# Editing a minibinder against a Verrucomicrobiota tetratricopeptide repeat protein

The chemical problem at this site was how to cover a largely greasy surface, spread over a helix, several strands and an N-terminal loop, while accommodating the exposed backbone and acidic side chains along its edges. The target was a tetratricopeptide repeat protein from Verrucomicrobiota, possibly a single domain of it, and the binder was a 75-residue helical miniprotein. All structures and outcomes here were computed, and none was tested experimentally.

Target sequence: MDILVGASVAELVRDEVYLRSVARVQVKGKTKPVDVFTFTAARGEETDPEFLKWLETYEEALEKFRVRHFTDAKILFSRFLEFYPDDLLAKMYLHRALQYEQAPPDEAWEAIEVFKKK

Starting binder: ELSALELVAELLASSGDDEAFRRHVREAARRRGVVIVTEADVREVRREGRRRGLSEAEIARRYLNLAEILLRRAR

Modelled complex:
Amino acid sequence: MDILVGASVAELVRDEVYLRSVARVQVKGKTKPVDVFTFTAARGEETDPEFLKWLETYEEALEKFRVRHFTDAKILFSRFLEFYPDDLLAKMYLHRALQYEQAPPDEAWEAIEVFKKK
Amino acid sequence: ELSALELVAELLASSGDDEAFRRHVREAARRRGVVIVTEADVREVRREGRRRGLSEAEIARRYLNLAEILLRRAR
């Protein structure tokens, strides 16, 4: 069972929990997108330093993706997936980085998930 | 899951005034394996842990367990 939180919760616990960025999402009928995060580990506990290194790699990959550095994002997500091959979020972002590397989005594009309701 | 992500975003973007809507969205997310944690949930765990004399590390670990805690409360 996965936990998902918004930016206000993320800020509330940032000094107590290692957070992982999930997505920025545009909700239909709203003016501002929402940032979504998850919890990974408690700070102040003995945490596998390899996990923390790979979490940092994931966050860097996502930052590269968000600033349109799709080749760098591809490389970093691929490295992350060598160690966590079943990570669905990194797989999704790698797939998109591959697509956008070949066919870059227009300059108005932001890395924001848009869902259309039926 | 992407569909669960849409549900989370809808809850987070809501004003919080429609409890029936928020309850339904949280329930739909649970069916998809996702627990949406709010500020109130975190503050309750923090308040209770401090009243019991738990360390800050123990309280943080309880944040990680909120999915199980909230599922028990939802029945």

In the starting model, the binder's helix 1 lay across the target's V25, V36 and F115. A binder loop, including V35 and V37, made backbone hydrogen bonds with target D2 and L4. Helix 3 ran along the target helix bearing V9, L12 and V13, and helix 4 reached target E16, F39 and A41. The starting design served as the current lead until another displaced it.

## Design 1: R46->F + L64->M

This pair of edits was predicted to diminish binding. In the binder's helix 3, R46 had lain against target L12, hydrogen bonded to its backbone and formed a salt bridge with target E16; phenylalanine kept no stable contact. In helix 4, methionine only grazed target F39, whereas L64 had covered F39, A41 and A42. Either loss could have contributed.

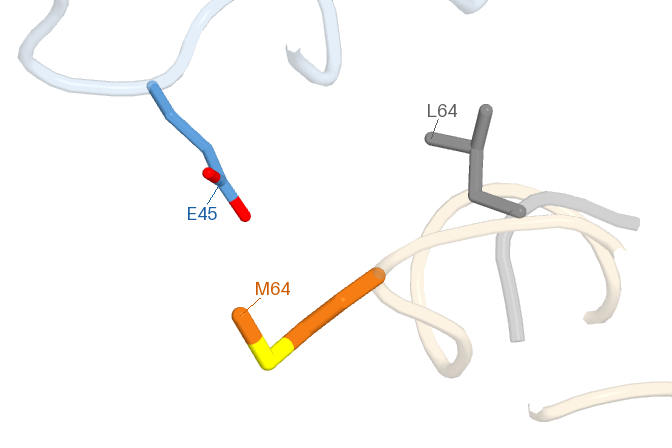
L64->M near target E45, with the old binder laid onto the new pose; in the close-ups, old side chains are gray, new ones orange and target residues blue. Each close-up shows one of several predicted models, with close polar atoms joined by dashes; only those that persist from model to model count as bonds in the text.

## Design 2: L64->Y

With L64->Y alone, the binder was predicted to bind worse. Tyrosine kept target A41 and A42 and gained a hydrogen bond to the backbone of T40, but both it and the binder's neighboring Y63 lost contact with target F39. The new polar bond apparently did not repay the lost hydrophobic cover.

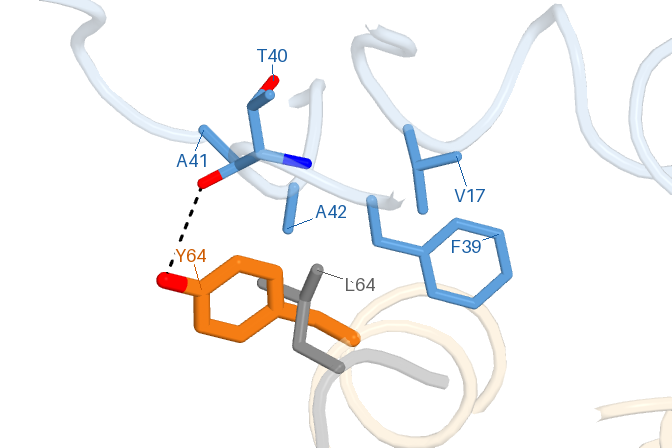
L64->Y with target V17, F39, T40, A41 and A42.

## Design 3: V37->T + Y63->K

Predicted binding fell sharply with V37->T + Y63->K, and the binder could not be placed reliably. In the current lead, loop residue V37 touched target I3 and V5, while Y63 in helix 4 covered target V13, V17 and F39 and hydrogen bonded to E16. Both edits made greasy contacts more polar, a plausible cost that could not be apportioned between them.

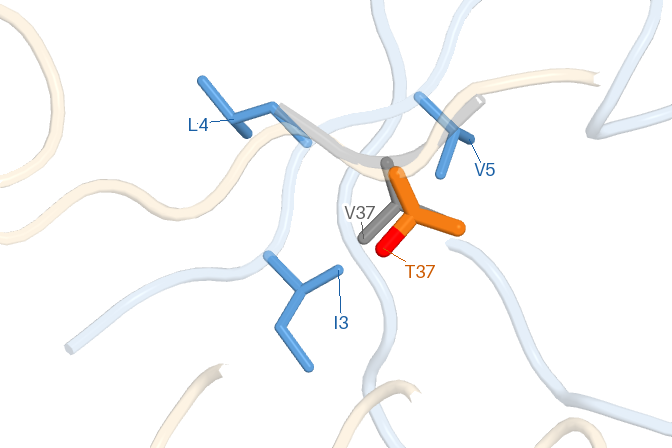
V37->T with target I3, L4 and V5.

## Design 4: T38->F + L71->Y

These two aromatic edits were predicted to bind far worse, leaving the pose uncertain. The binder's loop residue T38 had only brushed target V9, and L71 in helix 4 had rested on target M1. The rings may have been too bulky, but those modest contacts did not explain so large a drop.

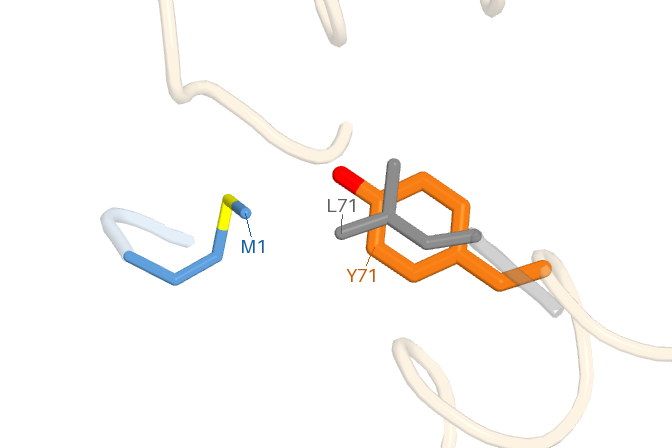
L71->Y with target M1.

## Design 5: A9->E + E39->R + L64->I

Together, these edits were predicted to diminish binding greatly. Glutamate at binder position 9 put a charge against target V25 and V27, and the nearby L5 lost target V25 and V36. In helix 3, arginine kept E39's nonpolar contacts but not its hydrogen bond to target S8. Isoleucine at position 64 traded target F39 for V17. With all three helices disturbed, no single cause stood out.

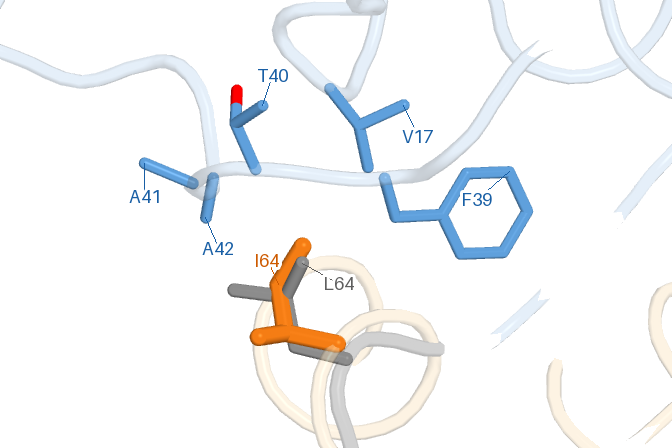
L64->I with target V17, F39, T40, A41 and A42.

## Design 6: E6->D + A9->S + E10->L

The binder carrying these helix 1 edits was predicted to bind worse. D6 still met target F115, S9 still met V25, and L10 gained F115. However, binder L5 lost its hold on that ring, and serine brought a hydroxyl to a nonpolar surface. Either might have outweighed the added leucine.

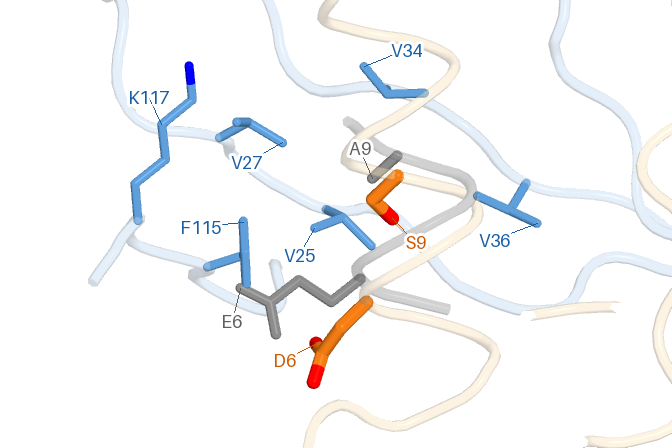
A9->S and E6->D with target V25, V27, V34, V36, F115 and K117.

## Design 7: L5->W + L12->F + L64->W

A large loss of binding was predicted when these three leucines became aromatic. Binder L5 had nestled among target A23, V25, V36 and F115; tryptophan kept only F115 and reached toward V22 and L89. Farther along helix 1, F12 added target V5 to its G6 contact, while W64 gave up target A41 and A42 for T40. Both tryptophans seemed too large to sit where leucine had.

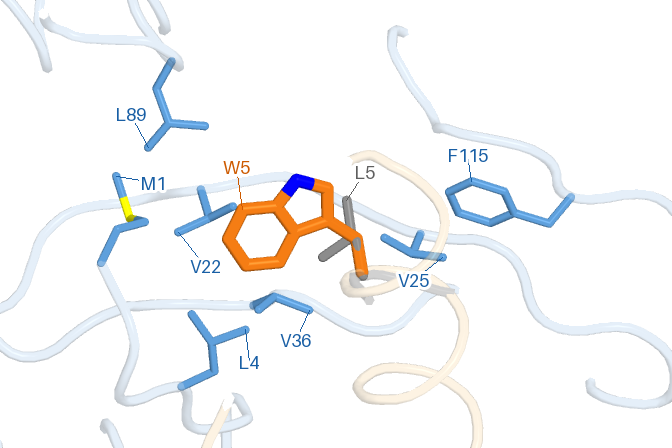
L5->W with target M1, L4, V22, V25, V36, L89 and F115.

## Design 8: R46->H

On its own, R46->H was predicted to diminish binding. Shorter and mostly neutral, histidine replaced neither the salt bridge to target E16 nor the backbone hydrogen bond to L12. Binder R43 also lost target L12, and Y63 lost its hydrogen bond to E16, suggesting that the arginine helped organize its neighbors.

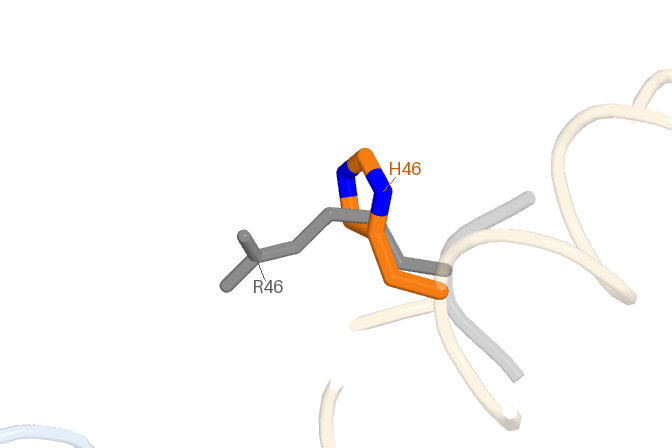
R46->H, with the old binder laid onto the new pose and no target residue close enough to draw.

## Design 9: L2->R + V8->M

The combination L2->R + V8->M was predicted to boost binding, and it became the current lead. Near the binder's N-terminus, arginine gave up L2's contact with target F115. In helix 1, methionine kept target L4 and V36 and extended to V5, while binder A9 gained F115 and binder L12 gained target V34. A longer, flexible side chain may have filled this hollow better, although neither edit was tested alone.

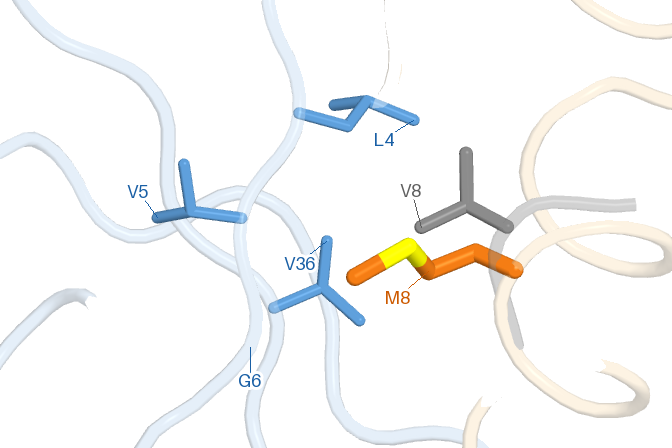
V8->M with target L4, V5, G6 and V36.

## Design 10: L5->W + A67->Y

This design was predicted to bind much worse than the current lead. Tryptophan again left target V25 and V36, this time spreading toward V22, L89, M92 and E113. In helix 4, A67 had fitted against target M1 and I3, but tyrosine merely skimmed I3. Reaching more of the target evidently did not compensate for leaving the original seats.

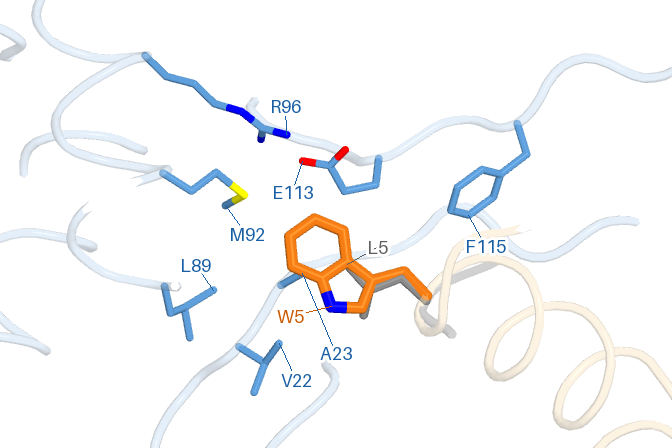
L5->W with target V22, A23, L89, M92, R96, E113 and F115.

## Design 11: A67->P

The single edit A67->P was predicted to bind better and was carried forward. Proline touched the same target residues as alanine, M1 and I3, and binder A13 lost target V27, so the contacts did not explain the gain. The compact ring may have fitted more snugly or adjusted the course of helix 4.

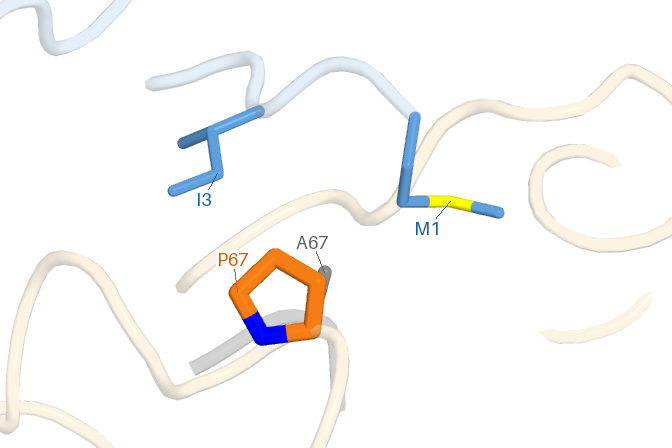
A67->P with target M1 and I3.

## Design 12: R46->F

Tested alone, R46->F was predicted to diminish binding severely. Phenylalanine could supply neither arginine's charge nor its hydrogen bond, and it found no lasting contact with target L12 or E16. Binder E39 and V42 also lost target V9 and V13, respectively, as though helix 3 had loosened.

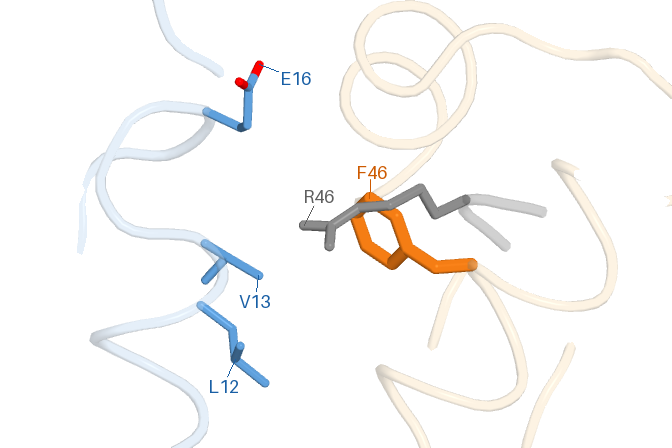
R46->F with target L12, V13 and E16.

## Design 13: L12->F + V34->E + Y63->T

With these edits the binder was predicted to bind far worse, and no trustworthy pose emerged. In the current lead, binder L12 touched target V27 and V34, the binder's own V34 touched target L4, and Y63 spanned target V13, E16, V17 and F39. Added bulk, a charge beside a leucine and removal of the tyrosine ring were all possible causes.

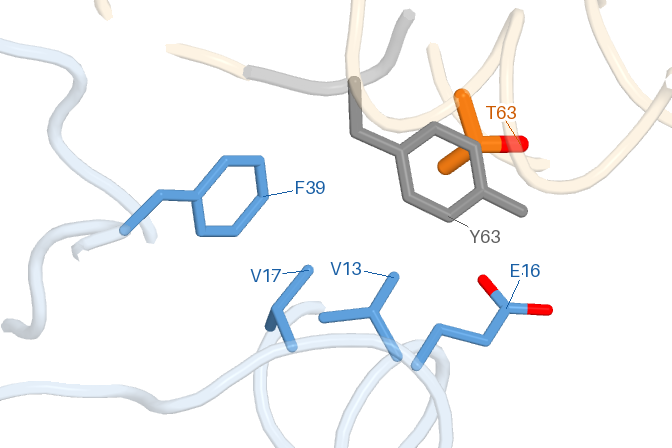
Y63->T with target V13, E16, V17 and F39.

## Design 14: E10->F + R46->F

For E10->F + R46->F, the prediction was much weaker binding. Binder E10 had lacked a consistent partner, and phenylalanine there reached target V27, F115, K116 and K117. Yet F46 scarcely met target L12, and helix 3 again lost contacts with V9 and V13. Whatever the new helix 1 contacts offered, they did not rescue the loss of arginine.

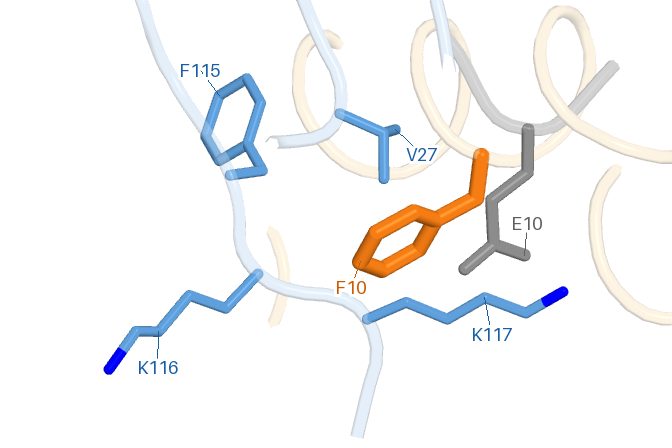
E10->F with target V27, F115, K116 and K117.

## Design 15: I36->L + V37->F + L64->F

This trio was predicted to diminish binding markedly. In the binder loop, L36 met target L4 more fully, and F37 kept the backbone hydrogen bond to L4 while exchanging target I3 for V9. F64 lost the leucine's whole patch, and binder V42 and R43 came away from target L12. The larger rings may have pushed helices 3 and 4 off their seats.

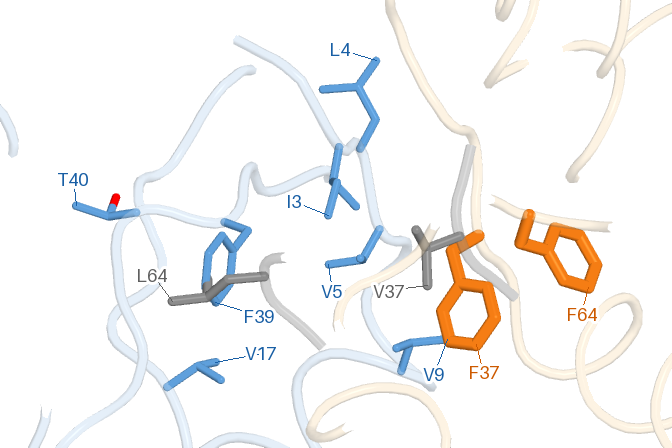
V37->F and L64->F with target I3, L4, V5, V9, V17, F39 and T40.

## Design 16: S15->P + G16->K + V35->T

These loop edits were predicted to boost binding and gave a new current lead. Binder positions 15 and 16 made no persistent target contact before or after. T35 kept the backbone hydrogen bonds to target D2 and L4, but it and P67 lost M1, and binder G33 lost its bond to D2. The contacts offered no explanation, though proline and the removal of glycine might have stiffened the loop after helix 1.

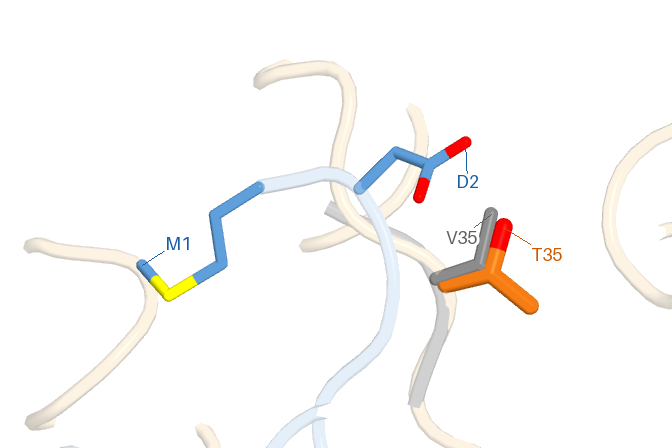
V35->T with target M1 and D2.

## The resulting binder

Design 16 was the best overall, carrying L2->R + V8->M + S15->P + G16->K + V35->T + A67->P. It was predicted to bind far better than the starting design, with a confidently modelled interface.

Final binder: ERSALELMAELLASPKDDEAFRRHVREAARRRGVTIVTEADVREVRREGRRRGLSEAEIARRYLNLPEILLRRAR

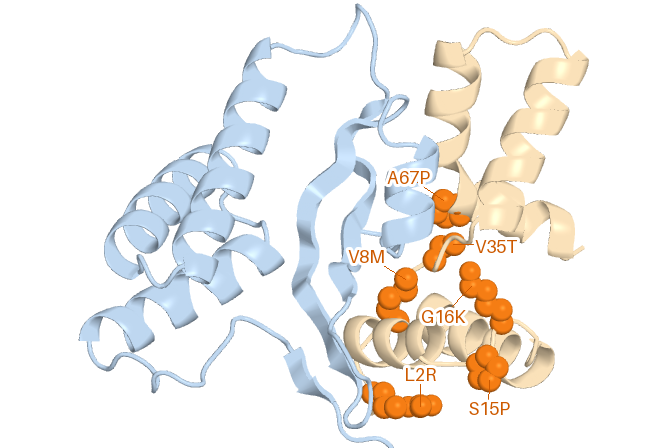
The whole final complex, with the target pale blue, the binder pale orange and side chains that differ from the start as orange spheres.

## What this target wants from a binder

The predictions favored closely fitted nonpolar side chains on helix 1: L5 against target V25, V36 and F115, M8 against L4 and V5, and a small A9 over V25. They retained backbone pairing from binder positions 35 and 37 to target D2 and L4, with threonine acceptable at 35 and valine kept at 37. On helix 4, they favored Y63 across target V13, E16, V17 and F39, L64 over F39, A41 and A42, and proline at 67 beside I3.

The clearest polar preference was binder R46, whose length and charge let it engage both target E16 and the backbone of L12; histidine and phenylalanine each lowered predicted binding on their own. Binder E39 supplied a further hydrogen bond to target S8.

The predictions argued against replacing R46 or L64, against bulky rings at binder positions 5, 12, 37 and 67, and against polar side chains at 9, 34 and 37 or loss of the ring at 63. Apart from R46 and L64->Y, those warnings came from combined edits and were less certain. Throughout, extra contacts seemed to count for little when they came at the expense of an existing close fit.